# Mutations in a nanobody designed against precorrin-2 dehydrogenase

The starting design is a 124-residue nanobody that sits against precorrin-2 dehydrogenase from Deferribacterales, possibly a single domain of the enzyme. All structures here are predicted, and each effect on binding is computed from them rather than measured.

Target sequence: MFPLLFKLSDKKLLFIGGGNVAKRKLLSILNQSSPEVTIISKELHPDIKKLLSSNKITWINSNFKEELLKEKYYFAFICTDDKELNRKAALILKKLGTPVNICDNKELSDFFMPAVISQDDITISVSTKGKSPAFAKQLKEVISKTLKGLK

Starting binder: QVKLEESGGGLVQAGGSLRLSCAASERTFSNRAMAWFRQAPGAEREFVAVIGWNGGNTYYADSVKGRFTISRDNAKVTVYLQMNNLKREDTAVYFCAVGKYNVVTSSSSDYLYWGQGTQVTVSS

This is the structural model for those sequences.
């Protein structure tokens, strides 16, 4: 795997699922960029609901169905509790040319989100290549504390 | 103050077409979804169609899929409902609604502002 930095402002992103995993990924992206975001889910985390009035977010209050894909998306994040739905959605999106990140299927994922530290002019990313999200988070915390000591 | 003015209703024969319009003040288009609902006599208000703020995300009730098309023109601050192949079951008062947020939803409780409605009557 090779790390790249993508400019996501004004790009169209898709989330399938609106729970805790979607919230964490969405907040990480919104801290660094201003994309248009569509979220397809029957339920939506309260912290995401707070963002609906202040961001370019569309919530489609429905379970995923292929017919709901009305736009072309730059990246998609698939994070529902239904593993078979996640796999089916991923295959549909890949056939449409949309790269996917699937929370419960590393083999089908086209990319992974690293842990990100952003301070002023610096971005640091930590990735365990999708193998240990908990360890990546721990390293992020250690590195963040060290950076505060250098400044 | 929000104002929603529906127009385009009327009497039409089965198989015919009508185009409904709903003009809104610019304040009601502030990143909000717009929808059409309908209510037949003695029935509860039911969802017809919804369109997201940028026009890209649309959703329809099963009973109107393939026959009705929702669209919006943000320059005119207006949402439209093109109704084709009308059936007697489509007879109702049609209401325009504006969402609390940009939520593409069939739930009437997610809509803050409602028009007064326009009558559509489909005769045999």

Numbering runs sequentially along each chain and follows no antibody scheme.

The binder's CDR3 lies along the target strand from I57 to N61. Binder N102 and V104 hydrogen-bond to its backbone, while binder V103 rests against target W59 and binder Y101 against target L52 and S53. In CDR2, binder N57 contacts target T58, I60 and E71, and binder Y59 leans on target L68. Framework K65 forms a salt bridge with target E67.

Each candidate is compared with the reference, the best design up to that point. All mutations are in the binder.

## W53L and T58D

Carrying W53L and T58D, the binder is probably weaker than the reference. In CDR2, W53 originally grazes target E36 and T58, and the binder's own T58 grazes target K70. The candidate has no reliable placement, so neither the lost ring nor the added charge can be singled out.

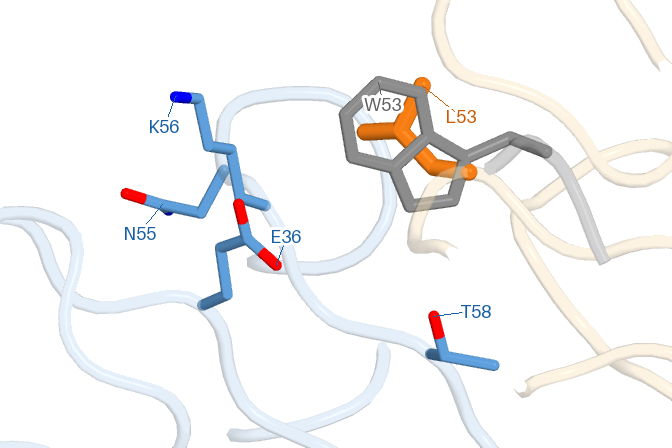
W53L near target E36, N55, K56 and T58, with the old side chain gray, the new one orange and target residues blue. In every panel, a dashed line is a polar contact in that particular model; the text goes by what most predictions agree on, which may be fewer bonds.

## Y101W

The Y101W variant is predicted to bind as well as the reference. Tryptophan covers target L52 and S53 as tyrosine does, so the larger ring appears to add little. Tyrosine stays.

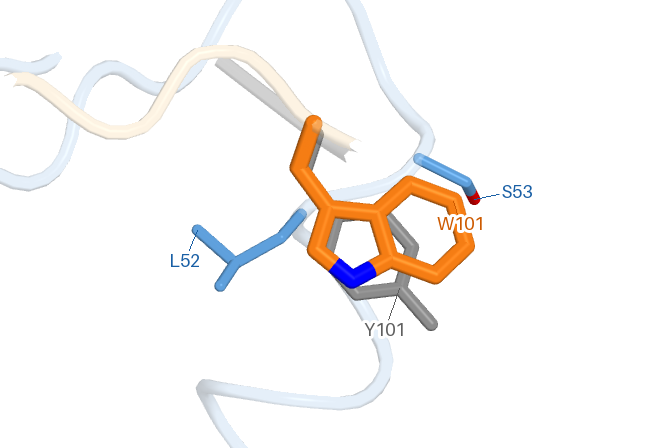
Y101W beside target L52 and S53.

## Y59I

Introduced into this binder, Y59I is a predicted improvement and gives the new reference. Isoleucine keeps the contact with target L68, and neighbouring binder T58 gains a hydrogen bond to target K70. A compact aliphatic side chain may fit this helical leucine better than a long aromatic one.

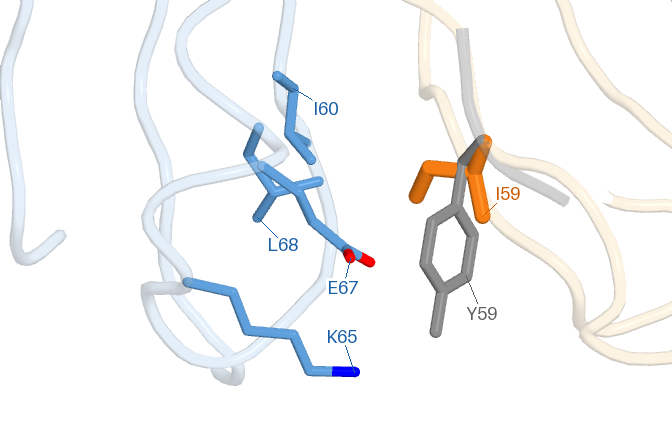
Y59I with target I60, K65, E67 and L68.

## G56Q and T58P

After G56Q and T58P, the binder is expected to lose much affinity. Binder G56 only brushes target K70 and E71, but binder T58 hydrogen-bonds to K70. Proline lacks the hydroxyl and constrains the backbone, which could disturb CDR2, although glutamine may also contribute. No dependable complex emerges.

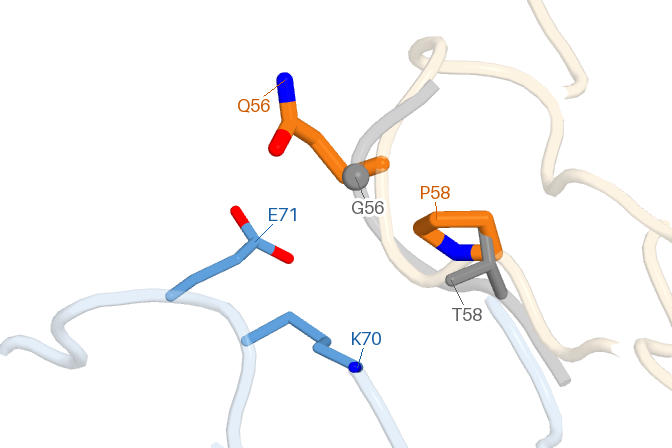
G56Q and T58P near target K70 and E71.

## T58V and N102K

Consider T58V with N102K, a pair that sharply worsens predicted binding. Valine removes the hydroxyl of binder T58, a likely partner for target K70. Lysine replaces an asparagine that hydrogen-bonds to target T58 and the backbones of I57 and W59. The candidate's position is uncertain, and the two effects cannot be separated.

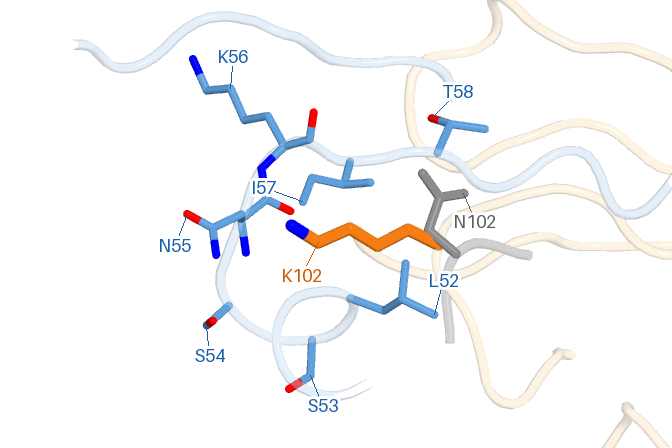
N102K laid onto the earlier design's pose, among target L52, N55, I57 and T58.

## G56K and T105L

With G56K and T105L, the binder is probably far weaker. Both original residues lie at the margin, G56 near target K70 and E71, and T105 near target N61. Either larger side chain might crowd its surroundings, but without a trustworthy pose the cause remains open.

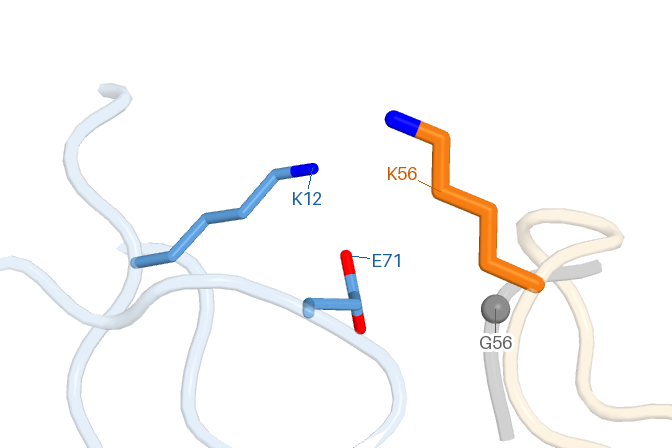
G56K near target K12 and E71.

## N102L

The N102L variant is modelled as a much worse binder, with no settled placement. Leucine is close to asparagine in size, but its side chain cannot hydrogen-bond to target T58 or the I57 backbone. This single mutation suggests that filling the space is not enough.

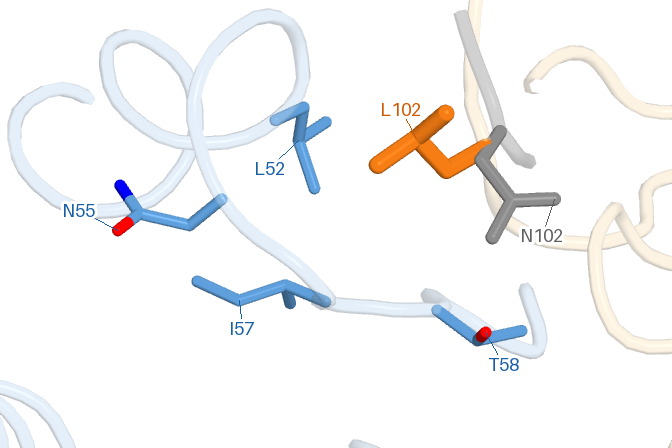
N102L laid onto the earlier design's pose, beside target L52, N55, I57 and T58.

## N102H

N102H is a large setback for predicted binding, and its pose is likewise unresolved. Histidine can donate and accept hydrogen bonds, but its ring is bulkier than an amide and presents them differently. The target strand seems to require asparagine's geometry as well as its polarity.

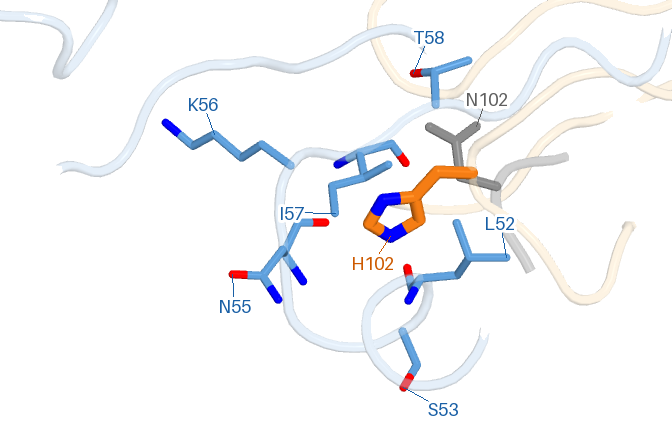
N102H laid onto the earlier design's pose, near target N55, K56, I57 and T58.

## V104P

After V104P, computed affinity falls steeply. Binder V104 pairs with the backbones of target W59 and N61 and rests against I60. Proline has no backbone NH and fits poorly within a paired strand, which plausibly explains why no convincing complex forms.

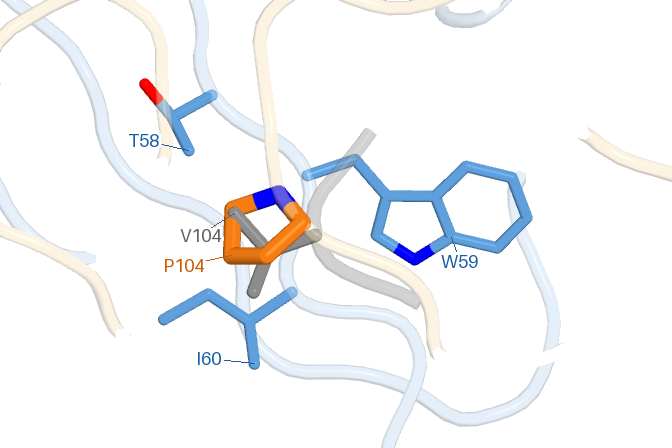
V104P laid onto the earlier design's pose, along target T58, W59 and I60.

## G56H

G56H tends to improve binding in the predictions, and the candidate becomes the reference. Where glycine only skims target K70 and E71, histidine lies against E71, its polar ring a reasonable partner for glutamate. That contact apparently outweighs the loss of the hydrogen bond between binder T58 and target K70. The earlier paired mutations therefore do not mean that this position needs glycine.

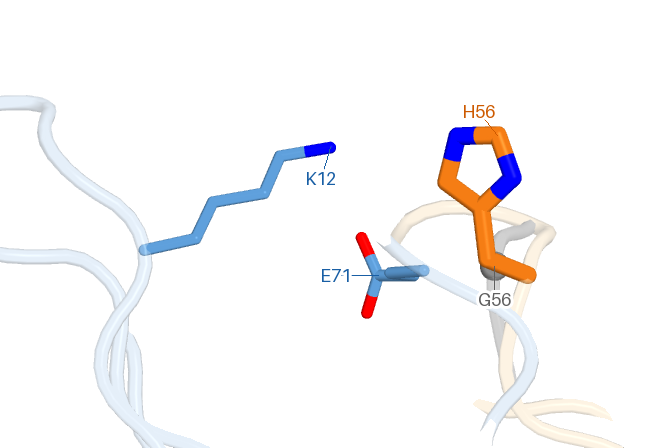
G56H with target K12 and E71.

## T58K

Carrying T58K, the binder is probably weaker than the reference. Threonine here lightly touches target L68 and K70, whereas lysine keeps only the slight contact with L68. Binder W53 also loses its contact with target K56. Repulsion between the new lysine and target K70 is a possible cause.

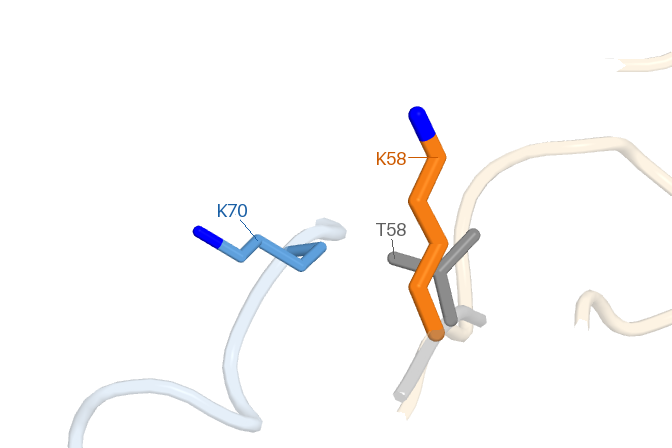
T58K near target K70.

## T105Y

The T105Y variant is predicted to bind far worse and cannot be placed reliably. Binder T105 makes only glancing contact with target N61, which does not explain so large a loss. A bulky ring may disturb the strand pairing of adjacent binder V104, a reading also compatible with the earlier T105L pair.

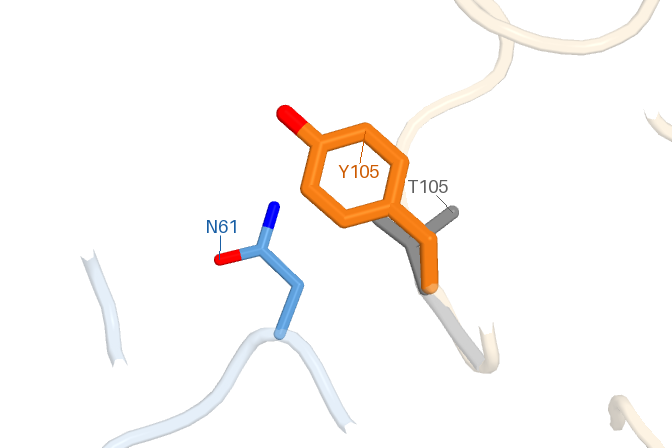
T105Y beside target N61.

## I59L and Y101D

Introduced together, I59L and Y101D are neutral for predicted binding, and neither is kept. Leucine contacts target I60 and S62 in place of L68, while aspartate retains target L52 but gives up S53. Binder K65 approaches the like-charged target K65, and binder W53 leaves target K56. Both positions may be tolerant, although opposing effects could be cancelling.

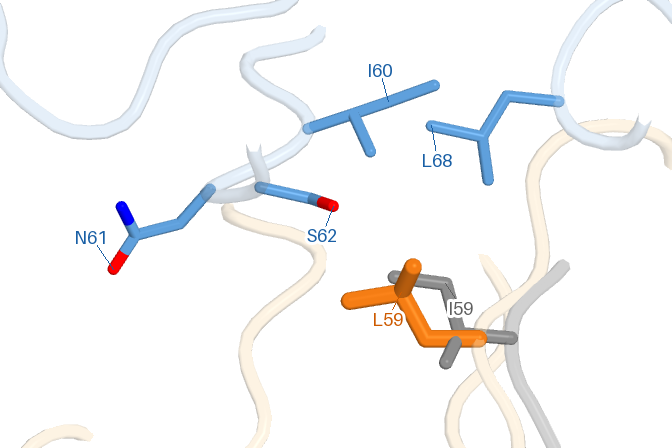
I59L among target I60, N61, S62 and L68.

## T28I and S106T

After T28I and S106T, the binder is expected to gain affinity, and both are carried forward. Neither position, in CDR1 and CDR3 respectively, touches the target steadily before or after. Binder N31, however, gains hydrogen bonds to the backbones of target L52 and S53, while binder W53 loses target K56. The benefit is presumably indirect, perhaps through loop shape, and cannot be assigned to either mutation.

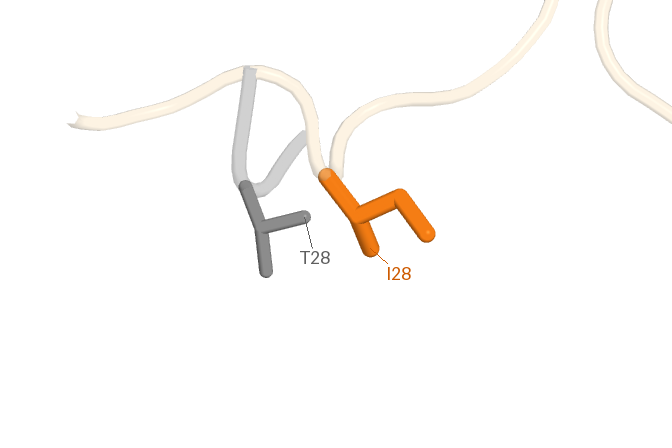
T28I, with no target residue close enough to be drawn.

## H56G and I59Y

Consider H56G with I59Y, which together greatly worsen predicted binding. Both restore starting residues. Glycine reduces the contact with target E71 to a graze, while tyrosine keeps target L68 and hydrogen-bonds to target K65. Binder N57 gains a hydrogen bond to target T38, and binder N54 loses one to target E36. The new bonds evidently do not compensate, consistent with the separate gains predicted for G56H and Y59I.

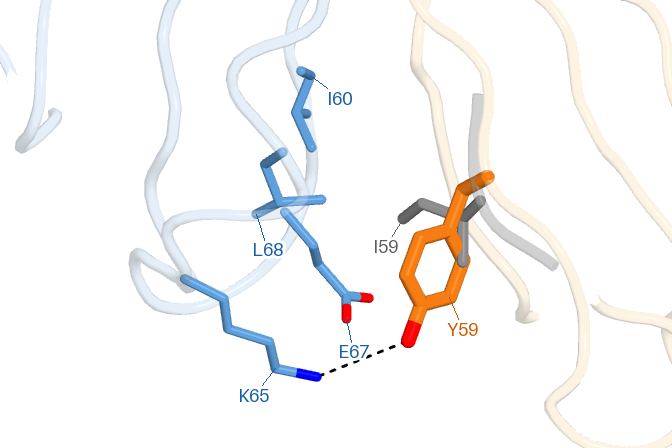
I59Y with target I60, K65, E67 and L68.

## The resulting design

The best design carries T28I, G56H, Y59I and S106T. Its modelled interface is confident, and it is predicted to bind far better than the start.

Final binder: QVKLEESGGGLVQAGGSLRLSCAASERIFSNRAMAWFRQAPGAEREFVAVIGWNGHNTIYADSVKGRFTISRDNAKVTVYLQMNNLKREDTAVYFCAVGKYNVVTTSSSDYLYWGQGTQVTVSS

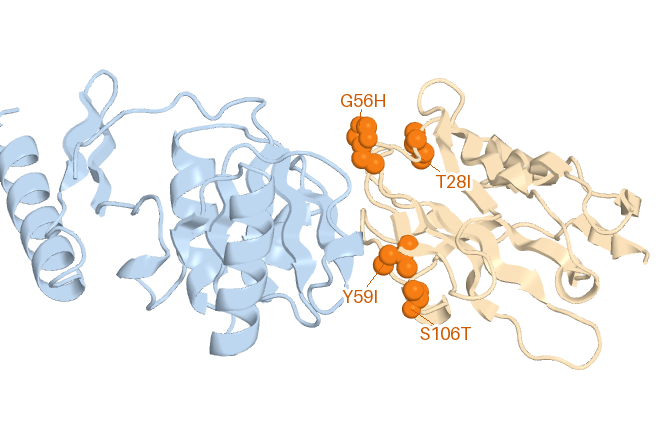
The final complex, with the target pale blue, the binder pale orange and side chains that differ from the start as orange spheres.

## What this target wants from a binder

The predictions favor a CDR3 paired with the target strand from I57 to N61. This calls for asparagine at binder 102 and a residue with a free backbone NH, here valine, at 104, with binder V103 against target W59. Binder 101 appears more permissive.

In CDR2, they favor histidine at 56 against target E71, isoleucine at 59 against target L68, and threonine at 58 within hydrogen-bonding reach of target K70. The final model also has binder N54 bonding to target E36 and E71, binder N57 to E71, binder N31 to the backbones of target L52, S53 and N55, and binder K65 to target E67, although these binder positions are never varied. Binder I28 and T106 are favored as a pair.

The predictions argue against replacing binder N102, and against proline at 104, a bulky ring at 105, lysine at 58, or a joint return to glycine at 56 and tyrosine at 59.